# Changes to a nanobody against the UPF0235 protein ENR54_03040

An arginine stood out at the binding site, offering a positive charge from a loop just ahead of a strand and a patch of largely nonpolar helix surface. It belonged to the target, the UPF0235 protein ENR54_03040 from Planctomycetota, whose sequence here may be a single domain. All structures and binding effects below were computed, and none was measured.

Target sequence: MIELTEHREGIILRVRAQPGASRNAVLGSHGGALKISVTSPPEKGKANAAISEVLCEVLGLRHDQVVLLGGAGSRNKRFLIRGLTPAQLHAQLAVD

Starting nanobody: QVQLQESGGGLVQAGGSLRLSCAASGTDISIRLMGWYRQAPGKERELVAGITRGGVEIYADSVKGRFTISRDNAKNTVYLQMNSLKPEDTAVYYCAVAPGDLRNFGVEYYYWGQGTQVTVSS

The two are predicted to dock like this:
């Protein structure tokens, strides 16, 4: 299951990134994190931008509702998600 | 009126494959979130796989690596390829479409098909 942490401005979502993949996809949980594959290469910044776009599209959010908080150079990333409850996140992401 | 018709269910041995189809009418699936859900006896309906208008695929933990969602916009049809089936995959499978933008609604507001039974024998 994914571990969601409440934050004053939203929910912290951990992401395990898989850059350079054949498809953009949300692939369930991995050690409490959401596994996301993106076609973008692992180069700094490109995978991060692609993962943010996947989250916006999957969750129906604007870009300012998805903020990278940490792990910019790591496959293990933390994102702040604004404007959704934990229940909505679990329902939209097919995890729980 | 939006209508969804599932097909392709049936009885299959564990390890086998099935391909589900969902023919849609009254809506253009190319601009909508489409999803496959399932409900086993005594359990809540759960999301199995989804595909966004932009083509981002979504998979539940229980099916990742085994199931593939796809769509054919010309036929207004969504598919679920189900490989390496397990007895735990036994359920009624439903196709669903969100009523527009996904940003602020629960699944009770989706349009639903009638469902197709999938039974996986050990």
């Amino acid at each position: 299951m994914i571990e969601l942490t409440e934050h004053r401005e939203g929910i912290i979502l951990r992401v395990r990134a898989q850059p350079g993949a054949s498809r953009n996809a949300v692939l369930g949980s991995h050690g409490g994190a959401l596994k996301i594959s993106v076609t973008s290469p692992p180069e700094k910044g490109k995978a991060n931008a692609a993962i943010s776009e996947v989250l916006c599209e999957v969750l129906g959010l604007r870009h300012d509702q998805v903020v990278l908080l940490g792990g910019a150079g790591s496959r293990n990333k933390r994102f702040l998600i604004r404007g959704l409850t934990p229940a909505q996140l679990h329902a939209q992401l097919a995890v729980d | 009126q939006v209508q969804l018709q599932e097909s392709g269910g049936g009885l299959v041995q564990a390890g086998g494959s099935l391909r589900l189809s969902c023919a849609a009418s009254g809506t253009d699936i190319s601009i909508r979130l489409m999803g496959w859900y399932r409900q086993a006896p005594g359990k809540e309906r759960e999301l199995v796989a989804g595909i966004t208008r932009g083509g981002v695929e979504i998979y539940a933990d229980s099916v990742k690596g085994r199931f593939t969602i796809s769509r054919d916009n010309a036929k207004n049809t969504v598919y679920l390829q189900m490989n390496s089936l397990k007895p735990e995959d036994t359920a009624v499978y439903y196709c669903a479409v969100a009523p527009g933008d996904l940003r602020n609604f629960g699944v009770e507001y989706y349009y639903w098909g009638q469902g197709t039974q999938v039974t996986v024998s050990s």

Numbering runs sequentially along each chain, with no antibody scheme. In the starting model, the binder's CDR2 ran alongside the target strand holding Val26, close to that arginine, Arg23, and reached the helix carrying Val54, Glu57 and Val58. Binder framework residues Leu47, Asp61 and Lys64 also touched the target. Each mutant was built on the best design so far and compared with it.

## E57D

As I read the prediction, E57D in CDR2 was a loss for binding. Binder Glu57 had formed a salt bridge with target Arg23, while its backbone hydrogen-bonded to the backbones of target Asn24 and Val26. The mutant could not be placed reliably. Aspartate keeps the charge but is one carbon shorter, so it may have been unable to reach the arginine without disturbing the backbone pairing.

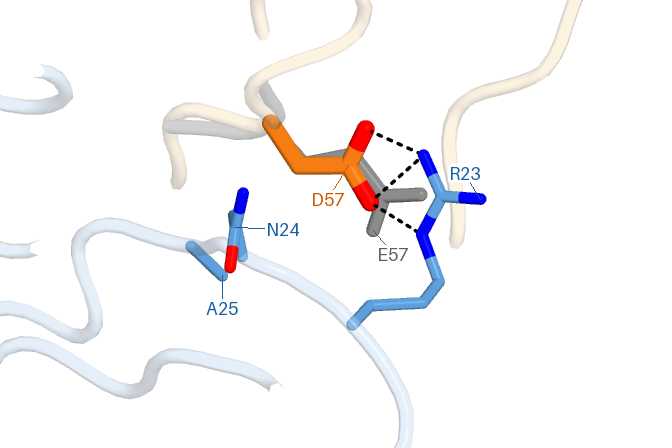
E57D beside target Arg23, Asn24 and Ala25, with the old side chain gray, the new one orange and target residues blue. These views use one predicted model apiece and draw its polar contacts as dashes; only those that persist from model to model count as bonds in the text.

## V56K

The V56K mutant was classed as strongly affinity-reducing in the prediction. Binder Val56, in CDR2, had nestled against target Asn24, Val54 and Val58, and with lysine no dependable complex emerged. A long, charged side chain was probably a poor fit for this compact, mostly nonpolar spot.

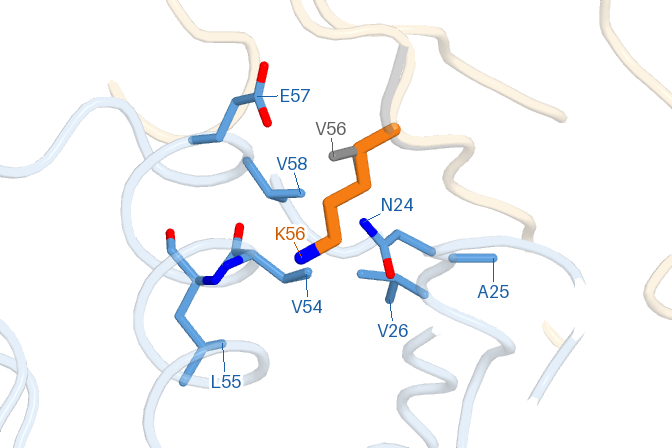
V56K laid onto the earlier design's pose, near target Asn24, Val26, Val54 and Val58.

## V107A

The binder bearing V107A outperformed the best design so far in predicted binding. Neither valine nor alanine at this CDR3 position kept in contact with the target. Elsewhere, binder Ile58 traded target Val58 for Leu93, and binder Lys64 lost its hydrogen bond to the backbone of target Leu27. The smaller side chain may have let the binder settle differently, though the contacts did not establish a cause. V107A was carried forward.

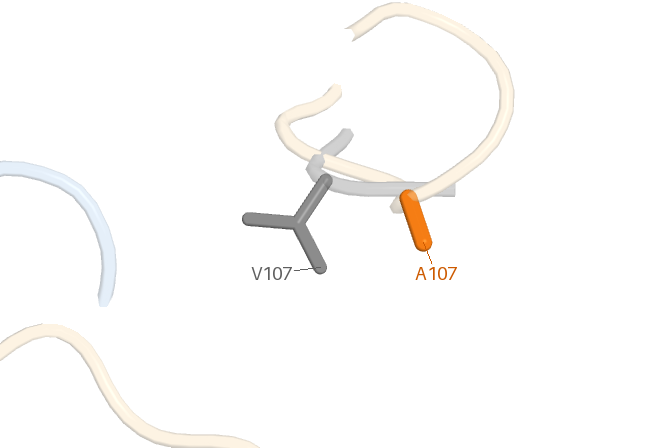
V107A, with no target residue close enough to draw.

## Y109N

Next came Y109N in CDR3, which lowered the predicted affinity. Neither side chain held on to the target. Binder Glu57 gained packing against target Arg23, binder Arg103 met target Ala91, and binder Ile58 moved from target Leu93 back to Val58. Giving up Leu93 may have outweighed the additions, but any effect was indirect. The change was not kept.

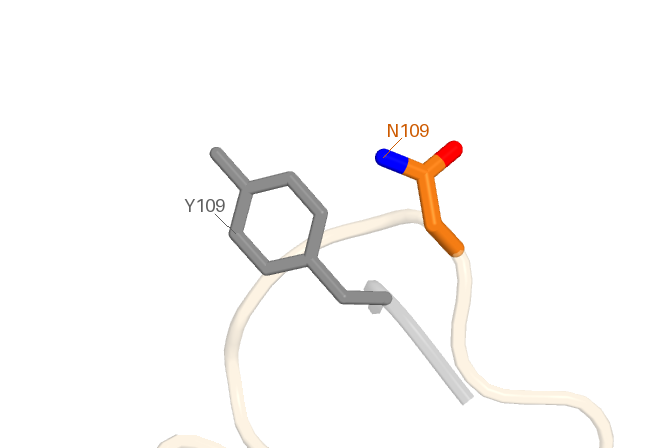
Y109N, with the old binder laid onto the new pose and no target residue close enough to draw.

## Y59W

In the Y59W mutant, the modelled interaction was greatly weakened. Binder Tyr59, in CDR2, had paired its backbone with that of target Val26 and rested against target Leu27. With tryptophan, the binding position became uncertain. The larger ring system may have crowded the strand and prevented the close approach that backbone hydrogen bonds need.

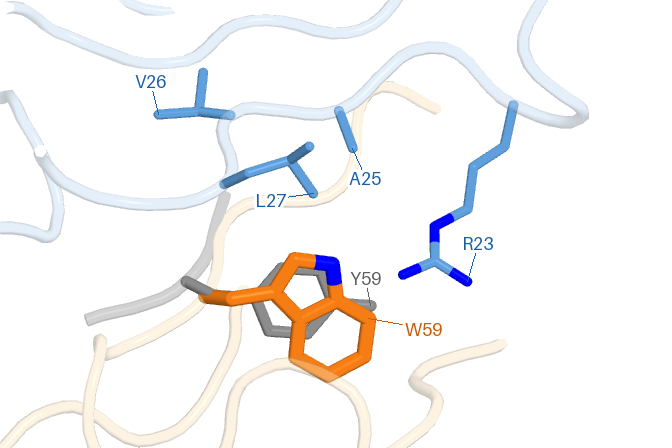
Y59W near target Arg23, Ala25, Val26 and Leu27.

## M34S, I58L and Y110F

To my eye, M34S, I58L and Y110F together were a predicted gain for binding. Position 34 in CDR1 and position 110 in CDR3 had no lasting target contact before or after. In CDR2, Ile58 had touched target Val26 and Leu93, and Leu58 reached both plus target Val58. Leucine branches farther from the backbone, which may have helped it span this nonpolar patch, but this mutant could not separate the three changes. All were carried forward.

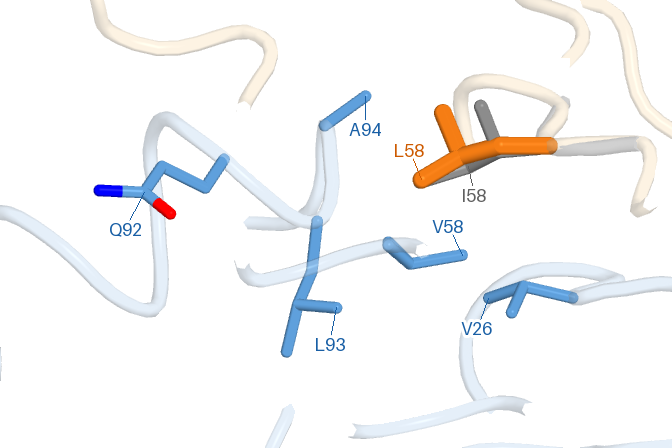
I58L among target Val26, Val58, Gln92, Leu93 and Ala94.

## D101E

The D101E mutant was classed as affinity-neutral in the prediction. This CDR3 position engaged no target residue consistently with either acid. Lengthening the side chain while keeping its charge apparently mattered little here, and Asp101 stayed.

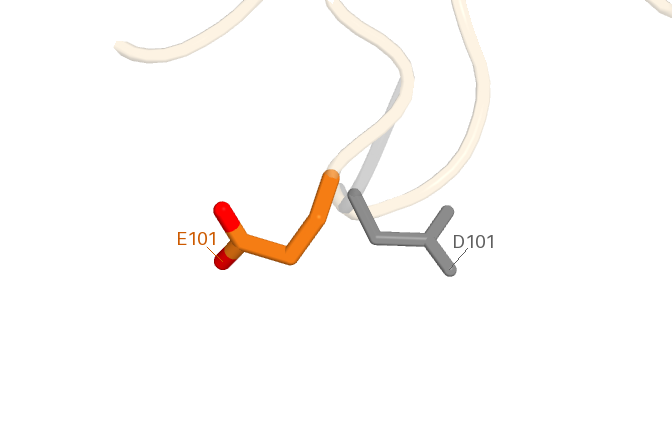
D101E, with no target residue near enough to show.

## V56L

The binder bearing V56L fell far short of the best design so far in predicted binding. Binder Val56 had been surrounded by target Asn24, Val54, Glu57 and Val58, whereas leucine gave no trustworthy arrangement. Since leucine is nonpolar, charge alone could not account for both this result and V56K. Both replacements were longer than valine and lacked its branch near the backbone, suggesting a tight limit on size and shape.

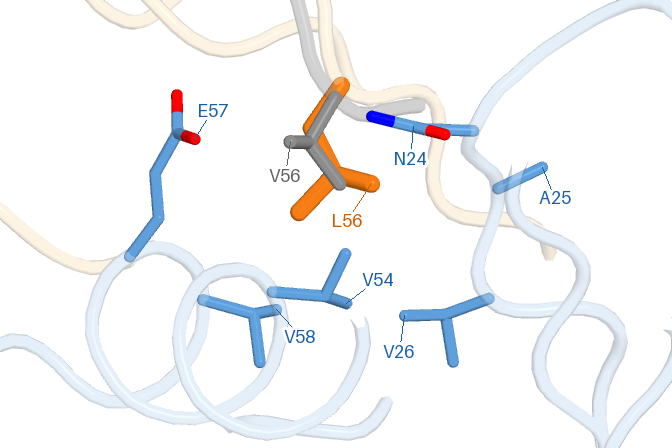
V56L near target Asn24, Val26, Val54, Glu57 and Val58.

## G54R, E57S and F105T

With G54R, E57S and F105T combined, predicted affinity was sharply lowered. In CDR2, binder Gly54 had made a backbone hydrogen bond to target Glu57. The binder's own Glu57 had bridged to target Arg23, packed against Arg23 and Ala25, and paired with the backbones of Asn24 and Val26. Binder Phe105, in CDR3, had only grazed target Val58 and Gln92.

No clear binding mode remained. Serine could not supply the salt bridge, arginine may have strained a turn suited to glycine, and threonine removed an aromatic ring, but the blame could not be divided.

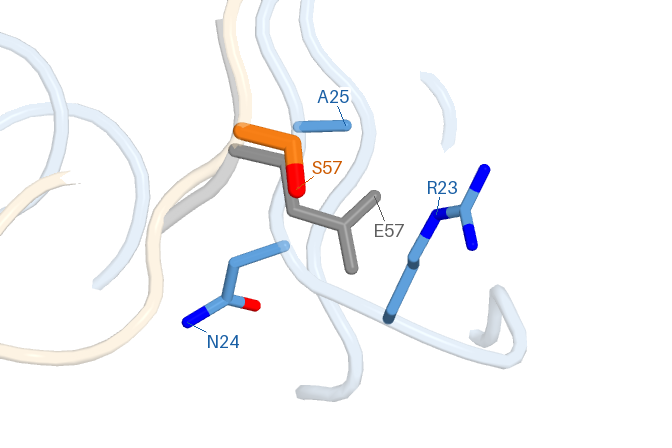
E57S beside target Arg23, Asn24 and Ala25.

## L58G, Y59F and F105L

In the mutant combining L58G, Y59F and F105L, the computed interaction was much weaker. Binder Leu58 had covered target Val26, Val58 and Leu93, Tyr59 had lain along target Val26 and Leu27, and Phe105 had brushed target Val58 and Gln92. The mutant found no convincing placement. Glycine would leave the nonpolar patch uncovered and loosen the paired backbone, which was a plausible cause. The lost tyrosine hydroxyl and the loss of the ring at 105 could also have contributed.

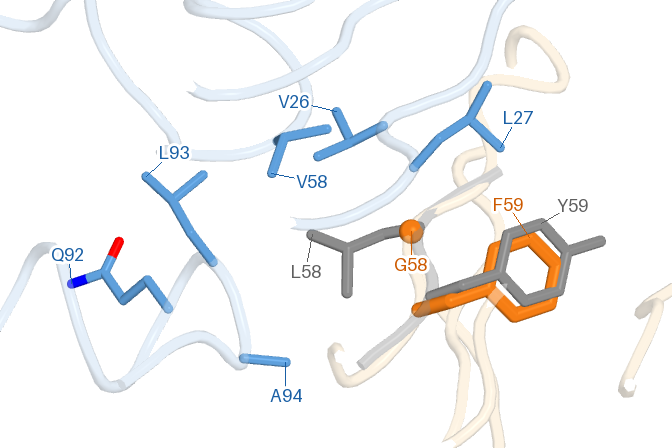
L58G and Y59F laid onto the earlier design's pose, near target Val26, Leu27, Val58 and Leu93.

## E108R

On my reading, E108R was a predicted gain for binding. Neither residue at this CDR3 position made a steady target contact, so the contacts did not explain the result. Reversing the charge might have altered the loop's shape or eased longer-range repulsion from acidic target residues. E108R was carried forward.

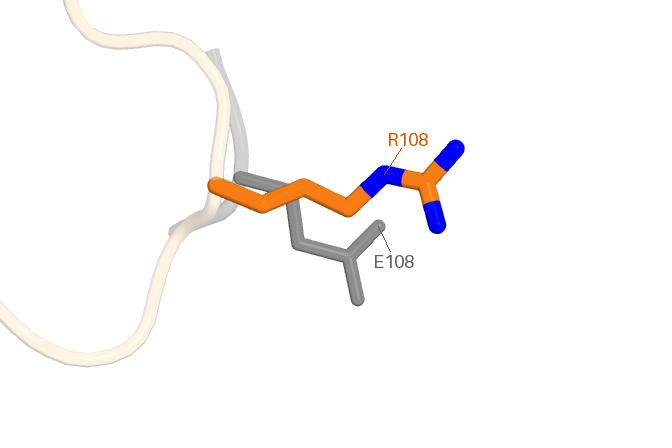
E108R, with no target residue within drawing range.

## L58H

The prediction classed the L58H mutant as strongly affinity-reducing. Binder Leu58 had been resting on target Val26 and Leu93, and histidine left the complex poorly defined. Its flat, polar ring would probably have fitted badly among these aliphatic side chains, which offer nothing for its nitrogens to bond with.

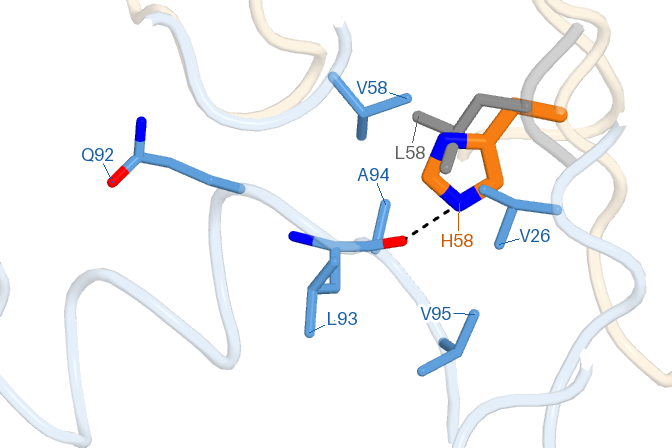
L58H among target Val26, Val58, Leu93 and Val95.

## T52L

The binder bearing T52L did far worse than the best design so far in predicted binding. Binder Thr52, in CDR2, had hydrogen-bonded to target Glu57 and packed against target Glu57 and Val58. The mutant could not be positioned with confidence. Threonine offers both a hydroxyl for the acid and a methyl for the nonpolar surface. Leucine removed the hydroxyl and added bulk, and either may have hurt.

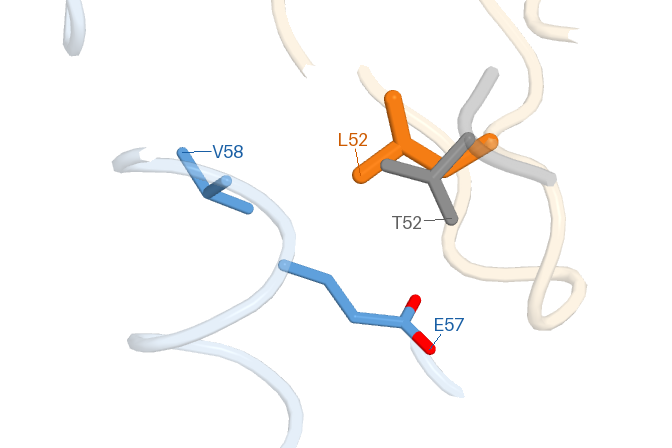
T52L beside target Glu57 and Val58.

## F105G

Then came F105G, which lowered the predicted affinity greatly. Binder Phe105 had only skimmed target Val58 and Gln92, and glycine made no lasting contact. Binder Arg108 gained a hydrogen bond to the backbone of target Val58, but binder Tyr59 and Lys64 lost their packing on target Leu27, and binder Asn104 lost its packing on target Gln92. Such scattered losses suggested that the ring supported CDR3 and the binder's seating, despite touching little of the target.

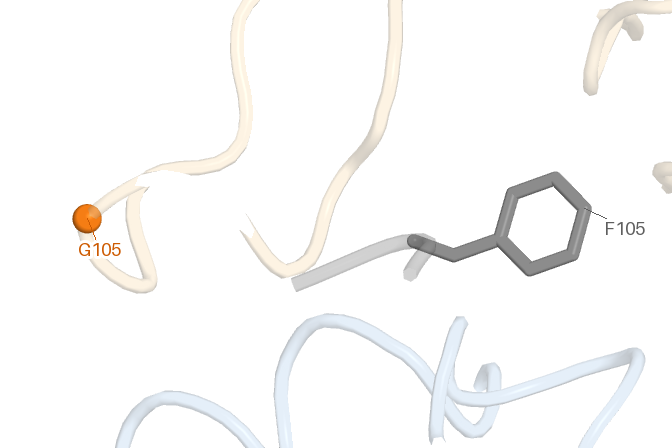
F105G, with the old binder laid onto the new pose and no target residue close enough to draw.

## L58I

In the L58I mutant, the modelled interaction was weakened. Binder Leu58 had touched target Val26 and Leu93, while isoleucine touched Val26 and Val58. Binder Glu57 gained packing on target Arg23, and binder Lys64 lost its packing on target Leu27. This reversal isolated one of the earlier three changes and supported leucine's contribution, perhaps through better reach toward Leu93 in this design. Leu58 stayed.

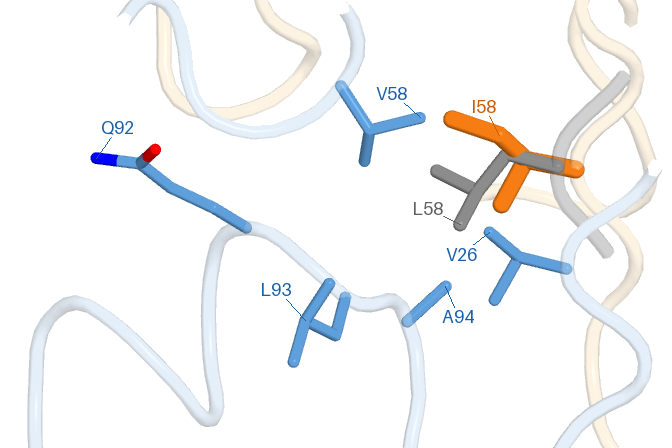
L58I among target Val26, Val58, Gln92, Leu93 and Ala94.

## Y109N

As I saw it, Y109N on this background was a predicted gain for binding. Again neither side chain held the target directly. Binder Glu57 gained packing on target Arg23, and binder Arg103 formed a backbone-to-backbone hydrogen bond with target Gly60. This time the contact between binder position 58 and target Leu93 survived.

Since the earlier attempt, the binder had acquired M34S, I58L, E108R and Y110F. The opposite outcomes suggested that the effect depended on these surroundings, though no one of them could be singled out. Y109N was carried forward.

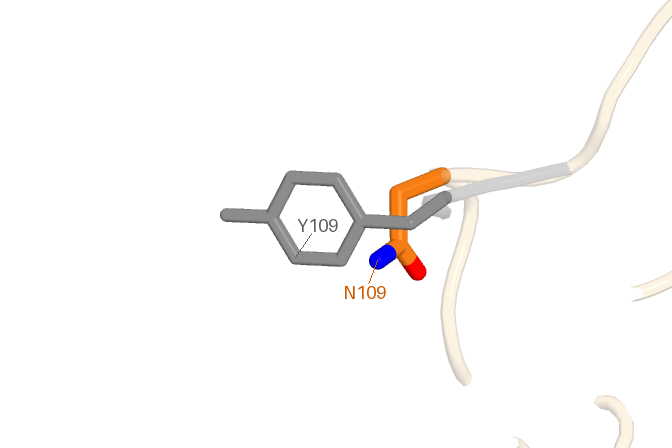
Y109N, with no target residue near enough to show.

## G100E

The G100E mutant was classed as neutral for predicted affinity. Neither glycine nor glutamate at this CDR3 position had a persistent target contact. The loop apparently had room for a charged side chain without benefiting from it, and Gly100 stayed.

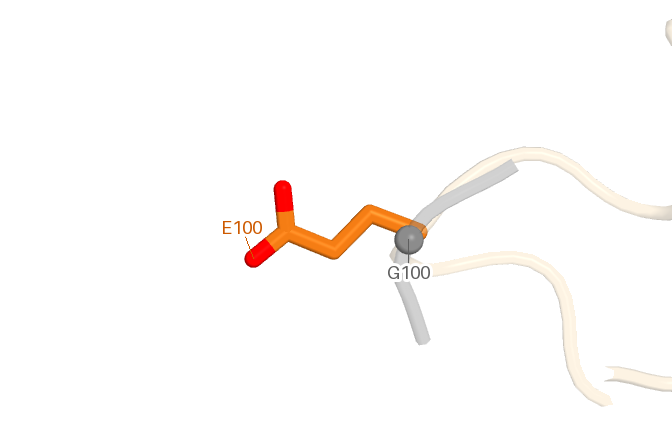
G100E, with no target residue close enough to draw.

## The resulting design

The best design overall carried M34S, I58L, V107A, E108R, Y109N and Y110F. Its predicted binding was far better than that of the start, and its interface was modelled with confidence. Of the changed residues, only Leu58 steadily touched the target.

Final nanobody: QVQLQESGGGLVQAGGSLRLSCAASGTDISIRLSGWYRQAPGKERELVAGITRGGVELYADSVKGRFTISRDNAKNTVYLQMNSLKPEDTAVYYCAVAPGDLRNFGARNFYWGQGTQVTVSS

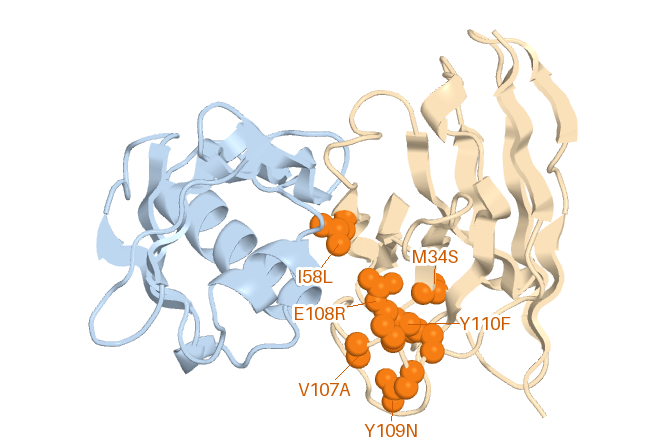
The whole final complex, with the target pale blue, the binder pale orange and side chains that differ from the start as orange spheres.

## What this target wants from a binder

The predictions favored a closely fitted CDR2, with the backbones of binder residues 57 and 59 paired against target Asn24 and Val26. They favored a small hydroxyl-bearing residue at binder position 52 for target Glu57, a compact valine at 56, and a full-length glutamate at 57 for target Arg23. Leucine at 58 best suited the patch of target Val26, Val58 and Leu93, and tyrosine at 59 suited target Leu27. Binder Gly54 also bonded to target Glu57, but was never changed alone.

Around this core, binder Leu47 met target Ala94, and binder Asp61 and Lys64 hydrogen-bonded to target Ser29. Asp61 also lay near the like charge of target Asp96, a possible liability that went untested. In CDR3, binder Arg103 reached target Gly60, and binder Asn104 reached target Leu59 and Gln92. The predictions favored keeping Phe105, with alanine at 107, arginine at 108 and, only in the later background, asparagine at 109, all probably acting indirectly.

They disfavored larger side chains at binder positions 52, 56 and 59, a shorter acid at 57, a polar ring at 58, and stripping the side chain from 105.